Scientist: The target is a tautomerase cis-CaaD-like domain-containing protein from Agaricales, and the binder is a 91-residue minibinder.

Target sequence: MPFHRIYCSSKLYTSEEKQAMAKAILECYKRVPAFYVVVSFIDIEKDNFFVGGEIRDRFLRITVDHLARIMSSDEEKREWMEKYEKCIEPWTKDKGIDWEVTISNQDPVFWNQNGYQPPPMGSEPFEIWKKNNKPSPYKL

Starting design: GYMRRIKRLIREAIRELRKAGRSGRILREALELVLKKAEEAKDDEEKDIAENLKDIVQYHAYMNKNYSRRIRRIMAELIEVLSALIDEANQ

Co-folded model of the target and the binder:
Amino acid sequence: MPFHRIYCSSKLYTSEEKQAMAKAILECYKRVPAFYVVVSFIDIEKDNFFVGGEIRDRFLRITVDHLARIMSSDEEKREWMEKYEKCIEPWTKDKGIDWEVTISNQDPVFWNQNGYQPPPMGSEPFEIWKKNNKPSPYKL
Amino acid sequence: GYMRRIKRLIREAIRELRKAGRSGRILREALELVLKKAEEAKDDEEKDIAENLKDIVQYHAYMNKNYSRRIRRIMAELIEVLSALIDEANQ
Repeated sequence: MPFHRIYCSSKLYTSEEKQAMAKAILECYKRVPAFYVVVSFIDIEKDNFFVGGEIRDRFLRITVDHLARIMSSDEEKREWMEKYEKCIEPWTKDKGIDWEVTISNQDPVFWNQNGYQPPPMGSEPFEIWKKNNKPSPYKL
Repeated sequence: GYMRRIKRLIREAIRELRKAGRSGRILREALELVLKKAEEAKDDEEKDIAENLKDIVQYHAYMNKNYSRRIRRIMAELIEVLSALIDEANQ
């Protein structure tokens, strides 16, 4: 987990574009297991997506439940926002649409993968999860 | 350079974490793994190692409030030097 919810106007993206965008988002997260990165596209039906009280058909709203990487300063958060915006630029700025991104930090203690609390960063089990790209039993 | 100083700080942290016994074990073992990679690193691998180490140190500083003041100072210094290396590499 980081979990990306991408609310998009109906038919804004083809299936191929969604796949490419999901892969590009994955590349933002080099130092965690790939399976931690979850992306869900939520197509909003025509006449159900409002911005400023008006129907908007070329708009993208992204929310991210962010875990594992600790960003403790405003400067670090702004740097991450800039990197994230760069990763998604082909599907936002380059597509000529309006979009909004918010990121919410989540509590790593309230996190399970297949019933296991994910192992501490840099630990041997963490490296095993990363190498095998799947959760597995471990003990500390 | 920065990497030489980083390696010294990692070794110092490992020594202090050994004194902490069981409460420092997980971070100490993580630092031992990173130190091995850092000692074998080529110049073009240094940025990735520094980014990974910074993530590890920030995670453990956040998750464990029981580290001694000396360990916390070493961790803070590591974050500073790692940030400087990463910033220079991005220019």

How does the binder sit?

Colleague: The structures and outcomes here are computed predictions about the interface, not measurements. The binder's second and third helices lie mostly against target loops. Its Ile26, Ala30, Ile56, Tyr59 and His60 gather around the target's Pro120, Met121 and Gly122, while its Arg25 and Ile26 reach Leu140. Binder Tyr62 and Met63 rest on Ile70 and Pro108, respectively. On the polar side, binder Glu51 and Asp55 pair with target Arg31, Asp55 also pairs with Arg69, and binder Lys54 and Gln58 meet Glu76.

Scientist: The first candidate changes the binder's lysine 7 to isoleucine, lysine 47 to leucine and glutamine 58 to arginine. What happens?

Colleague: It ranks higher and becomes the working design. Binder Gln58, on the third helix, hydrogen-bonds to target Glu76. The longer, positive arginine forms a salt bridge there and also hydrogen-bonds to the backbone of Ile70. That plausibly explains the gain, since positions 7 and 47 have no lasting target contact, though the three replacements aren't tested separately.

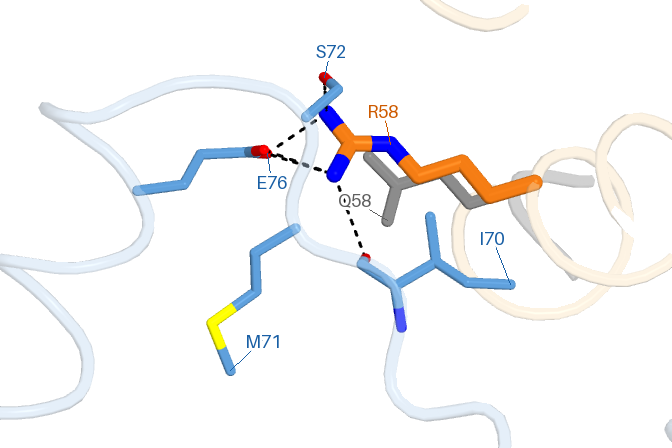
Glutamine 58 to arginine near target Ile70, Met71, Ser72 and Glu76, with the old side chain gray, the new one orange and target residues blue. Dashes in these pictures mark polar contacts in a single prediction; the text follows the consensus of the predictions, so the two can differ.

Scientist: What about asparagine 52 to arginine with arginine 58 to leucine?

Colleague: Predicted affinity decreases. Leucine lies against target Ile70 and Ser72 but cannot make Arg58's polar bonds. Binder position 52 goes from grazing Arg31 to packing against it and pairing with Glu127, yet its new charge sits near the target's Lys130. Binder Asp87 also approaches the like-charged Glu79. Lost bonds and repulsion may both contribute.

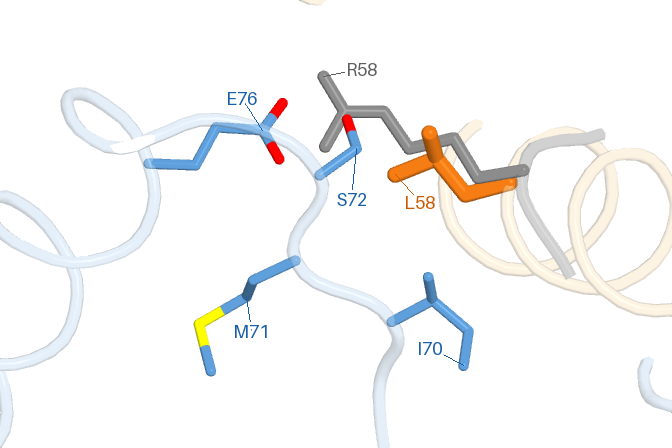
Arginine 58 to leucine, with target Ile70, Met71, Ser72 and Glu76.

Scientist: Suppose we change isoleucine 26 to valine, tyrosine 62 to aspartate and methionine 63 to isoleucine.

Colleague: The modelled interface deteriorates sharply. The shorter Val26 keeps target Pro120 but loses Leu140. Asp62 gives up the tyrosine's packing on Ile70 and Pro108, and Ile63 only brushes Pro108. Binder Asp48 takes over from Asp55 in pairing with Arg31. Thinner hydrophobic packing is the likely cost.

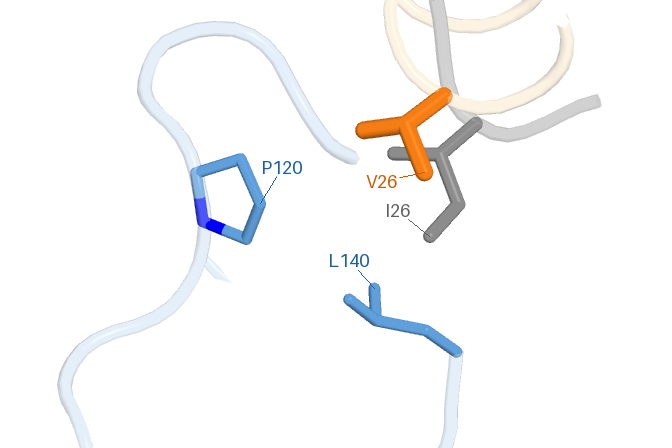
Isoleucine 26 to valine, with target Pro120 and Leu140.

Scientist: And aspartate 55 to arginine, together with arginine 58 to tyrosine?

Colleague: This candidate ranks far lower, and its placement is too uncertain to read contacts from. Binder Asp55 normally pairs with target Arg31, so reversing its charge may bring repulsion. Tyrosine also lacks the charge that Arg58 offers Glu76.

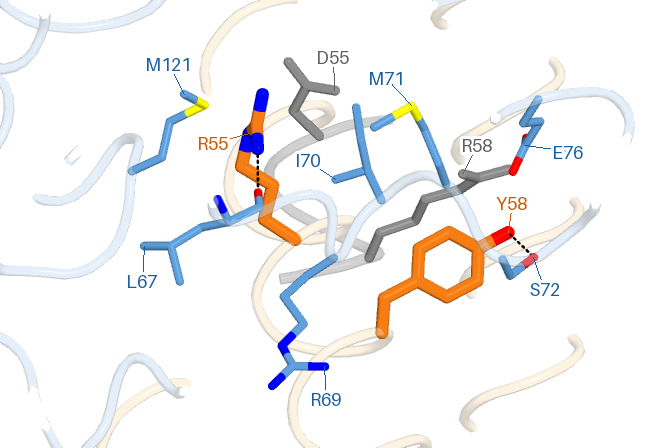
Aspartate 55 to arginine and arginine 58 to tyrosine, with target residues including Arg69, Ile70 and Glu76.

Scientist: How does the binder fare with arginine 25 to lysine, lysine 37 to tyrosine and lysine 54 to valine?

Colleague: The combination is predicted to be strongly deleterious. On the second helix, Lys25 keeps the charge but loses arginine's hydrogen bond to the backbone of target Leu140, and Tyr37 gives up a faint contact with Glu127. Val54 cannot form the salt bridge to Glu76 and merely skims Arg69. The two lost polar bonds are the likeliest causes.

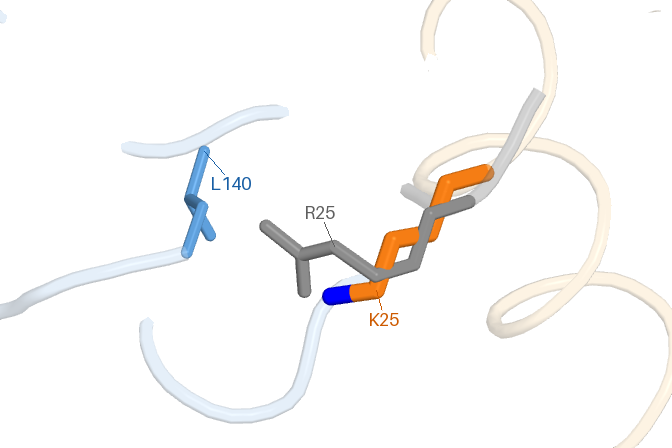
Arginine 25 to lysine, with target Leu140.

Scientist: Take glutamate 40 to alanine, arginine 58 to lysine and arginine 70 to glutamate.

Colleague: Together they are predicted to be neutral, so the working design stays. Lys58 preserves the bonds to target Glu76 and the Ile70 backbone, packs against Ile70 and adds a hydrogen bond to Ser72. It seems a fair substitute, being long and positive too. Binder positions 40 and 70 stay clear of the target.

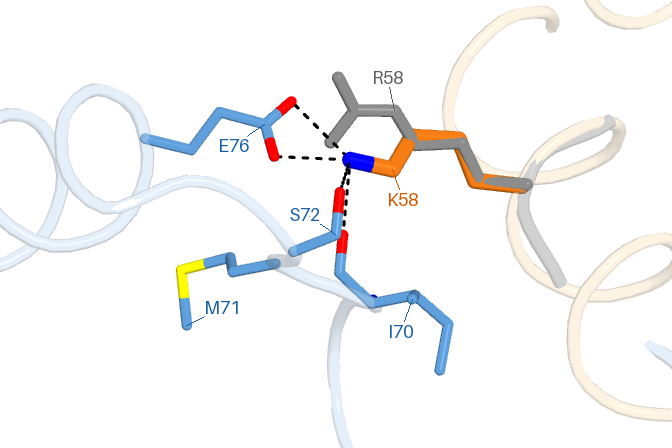
Arginine 58 to lysine, with target Ile70, Met71, Ser72 and Glu76.

Scientist: What comes of alanine 30 to tyrosine and lysine 37 to isoleucine?

Colleague: Predicted affinity decreases substantially. Like alanine, Tyr30 lies against target Gly122, while Ile37 loses the light touch on Glu127. Elsewhere, binder Ile26 gains Ser123 and Lys54 loses its salt bridge to Glu76. Glycine lets a helix come very close, so a large ring there may nudge the binder out of place.

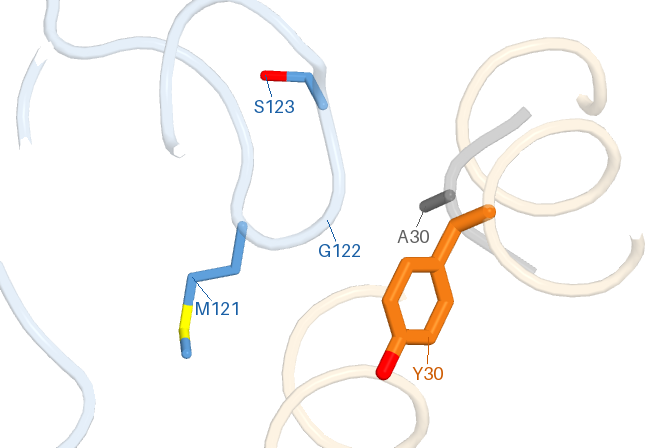
Alanine 30 to tyrosine, with target Met121, Gly122 and Ser123.

Scientist: How about arginine 58 to histidine plus histidine 60 to phenylalanine?

Colleague: The candidate ranks much lower. His58 hydrogen-bonds to target Ser72 instead of holding Glu76 and the Ile70 backbone. Phe60 settles against Pro120, but its ring has no nitrogen to keep histidine's hydrogen bond to the Met121 backbone. Either loss could matter.

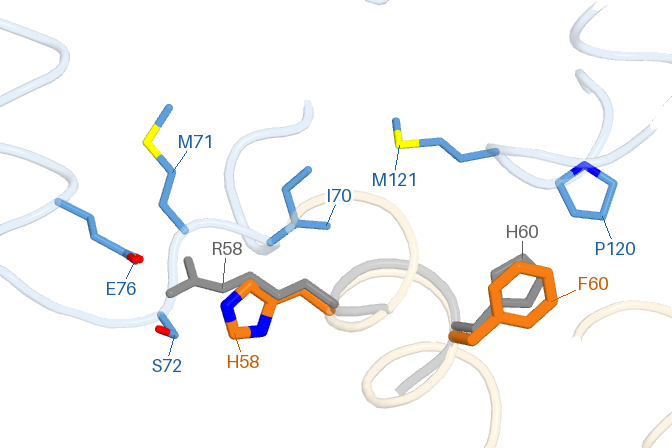
Arginine 58 to histidine and histidine 60 to phenylalanine, with target residues including Ser72, Glu76, Pro120 and Met121.

Scientist: Consider alanine 30 to proline, lysine 37 to glycine and aspartate 55 to alanine.

Colleague: These are predicted to be very harmful, and the binder shifts on the target. Pro30 still meets target Gly122, Gly37 no longer reaches Glu127, and Ala55 touches Arg31 without a salt bridge. Binder Ile26 loses Leu140, Lys54 loses Glu76, and Arg58 loses its backbone hydrogen bond. Proline and glycine both destabilize helices, so a disturbed second helix may compound the missing charge.

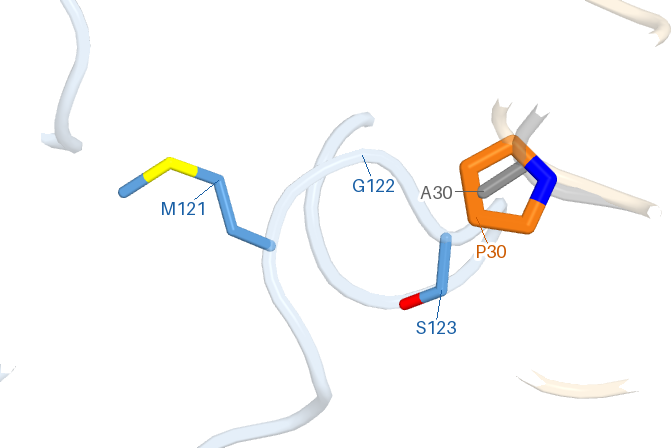
Alanine 30 to proline, with target Met121, Gly122 and Ser123.

Scientist: What do isoleucine 26 to valine, glutamate 51 to threonine and histidine 60 to methionine do?

Colleague: Predicted affinity decreases steeply, and no reliable binding arrangement emerges. The original residues pack on target Pro120 and Leu140, pair with Arg31 and hydrogen-bond to the Met121 backbone, respectively. Each replacement is less suited to its job, so the damage may be shared.

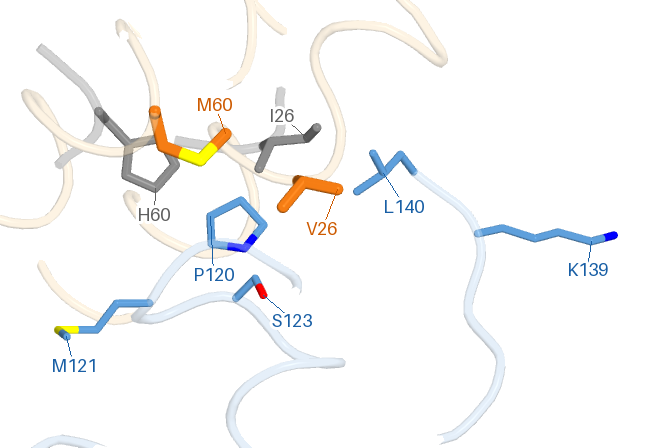
Isoleucine 26 to valine and histidine 60 to methionine, with target residues including Pro120, Met121 and Leu140.

Scientist: And leucine 33 to valine, glutamate 51 to histidine and arginine 58 to serine?

Colleague: The modelled interface fares about the same, and the working design is unchanged. Val33 loses slight contacts with target Gly122, Ser123 and Glu124. His51 and Ser58 pack against Arg31 and Ile70, respectively, without the former salt bridges. Binder Asp55 now packs and pairs with Arg69, which may compensate. So neither charge, at 51 or 58, appears indispensable.

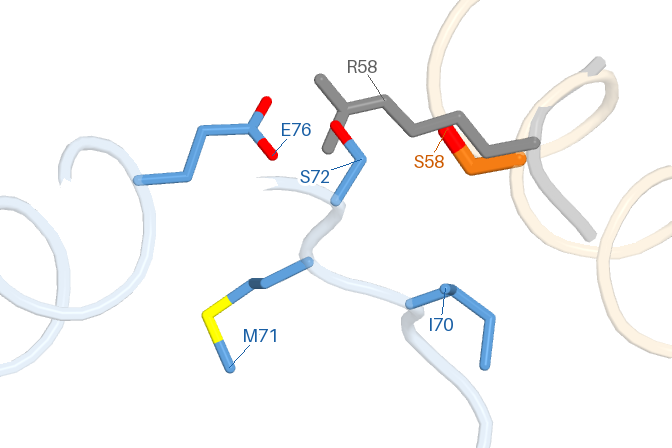
Arginine 58 to serine, with target Ile70, Met71, Ser72 and Glu76.

Scientist: What follows from arginine 22 to glutamate and aspartate 87 to alanine?

Colleague: Predicted affinity increases, making this the working design. Neither position has a lasting target contact before or after. Binder Arg58 trades its hydrogen bond to Ile70 for packing on Met71. Asp87 comes near target Glu75 or Glu79 in some other candidates, so removing its charge might help, but the contacts don't clearly explain the gain.

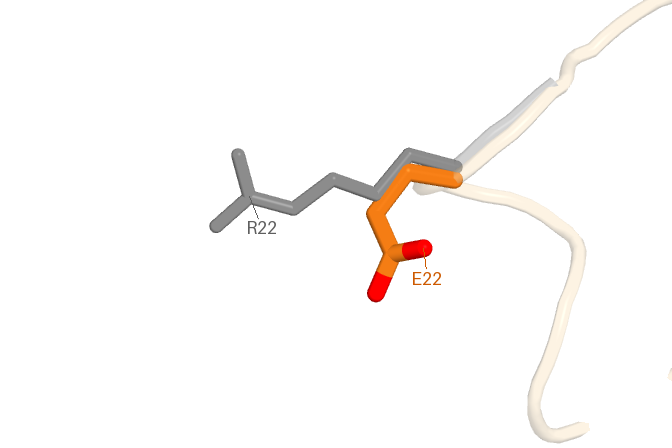
Arginine 22 to glutamate, with no target residue near enough to be drawn.

Scientist: Now take leucine 33 to arginine, glutamate 51 to aspartate and lysine 54 to arginine.

Colleague: That ranks lower. Arg33 keeps leucine's contact with target Glu124, adds Ser123 and hydrogen-bonds to the Gly122 backbone. Asp51 retains Arg31 and also pairs with Arg69. However, Arg54 sits near the positive Arg69 instead of pairing with Glu76. Binder Lys37 also loses the salt bridge it has with Glu127 in the working design, and Arg58 leaves Met71. These costs apparently outweigh the new bonds.

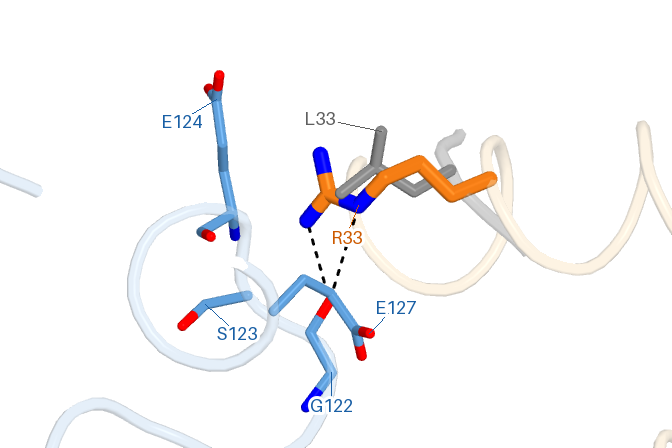
Leucine 33 to arginine, with target Gly122, Ser123, Glu124 and Glu127.

Scientist: What about alanine 30 to isoleucine, isoleucine 56 to glutamate and tyrosine 59 to tryptophan?

Colleague: The set is predicted to be severely deleterious, with no trustworthy placement of the binder. All three original residues fit against the target's Pro120 to Gly122 stretch. Added bulk at 30 and 59 may crowd it, and Glu56 would put a charge against the nonpolar Met121.

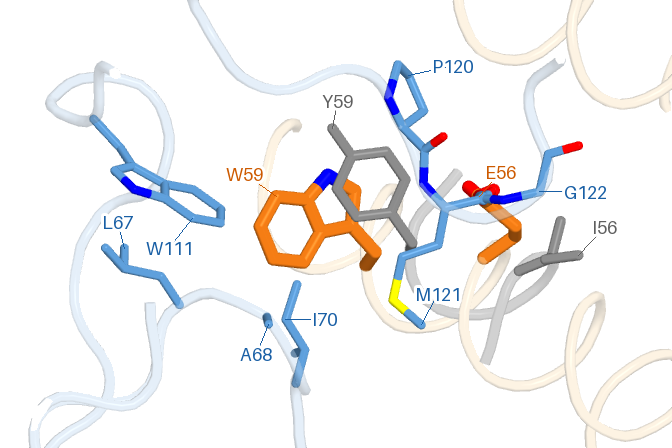
Isoleucine 56 to glutamate and tyrosine 59 to tryptophan, with target residues including Pro120, Met121 and Gly122.

Scientist: Suppose we change glutamate 22 to arginine, arginine 58 to glutamine and asparagine 66 to arginine.

Colleague: The modelled interface deteriorates. Gln58 offers target Glu76 a hydrogen bond in place of the salt bridge and no longer rests on Met71. Binder Leu33 and Lys37 lose Glu124 and Glu127, although Asp55 gains Arg69. Positions 22 and 66 make no lasting contact. Two of these replacements undo earlier ones, which supports keeping Glu22 and Arg58 without separating their effects.

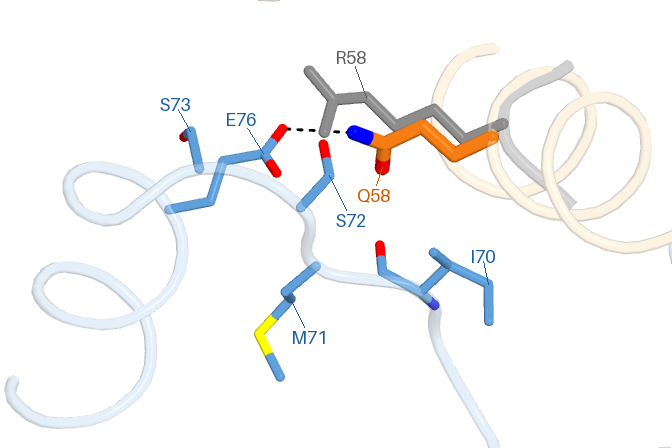
Arginine 58 to glutamine, with target residues including Ile70, Met71 and Glu76.

Scientist: How do glutamate 40 to alanine, aspartate 43 to glutamate and isoleucine 74 to valine turn out?

Colleague: They are predicted to be beneficial and are carried forward. None of these positions holds a contact with the target, before or after. Binder Tyr59 gains packing on Ala68, while Glu51 loses its salt bridge to Arg31 and Arg58 loses Met71. The contacts offer no clear reason for the improvement.

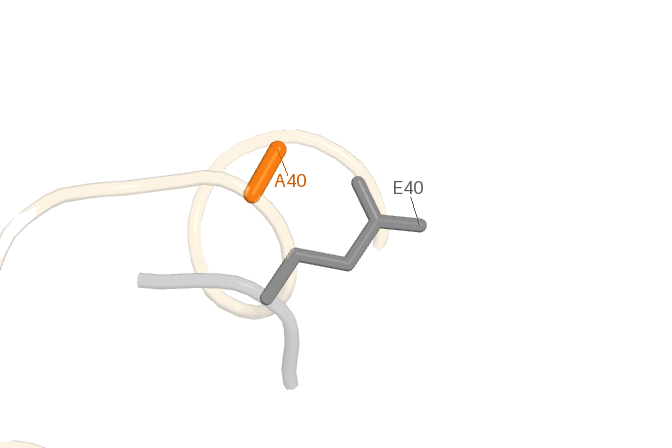
Glutamate 40 to alanine, with no target residue within drawing range.

Scientist: Which design is best overall?

Colleague: That last candidate, which ranks far higher than the start and has a confidently predicted interface. It carries Ile7, Glu22, Ala40, Glu43, Leu47, Arg58, Val74 and Ala87, of which only Arg58 steadily touches the target.

Final design: GYMRRIIRLIREAIRELRKAGESGRILREALELVLKKAEAAKEDEELDIAENLKDIVRYHAYMNKNYSRRIRRVMAELIEVLSALIAEANQ

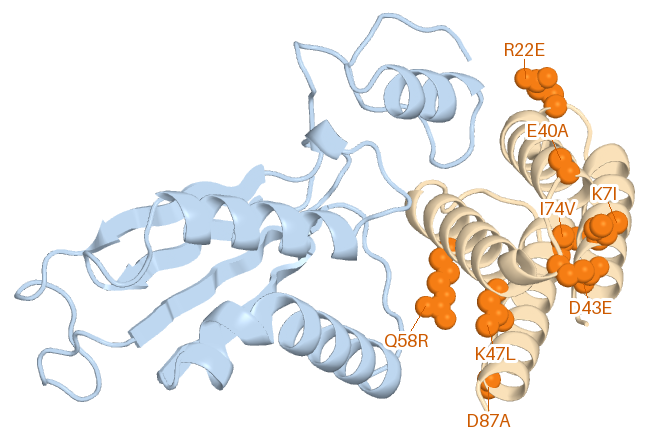
The final complex, with the target pale blue, the binder pale orange and side chains that differ from the start as orange spheres.

Scientist: So what does this target want from a binder?

Colleague: The replacements come in groups, so single positions are judged by inference. The predictions favor a snug, largely nonpolar fit around target Pro120 to Gly122: a small residue at binder position 30, isoleucine at 26 and 56, tyrosine at 59, and His60 bonding to the backbone. Binder Tyr62 and Met63 extend that packing over Ile70 and Pro108.

Around this core, they favor complementary charges, with binder Asp55 facing Arg31, Lys37 facing Glu127, and Lys54 and Arg58 facing Glu76. Position 58 also accepts lysine, or serine in one combination, and position 51 can do without its salt bridge. They disfavor bulk or helix breakers at 30, charge at 56, shorter hydrophobic side chains at 26, loss of the packing at 62 and 63, and new positive groups beside the target's own arginines and lysines.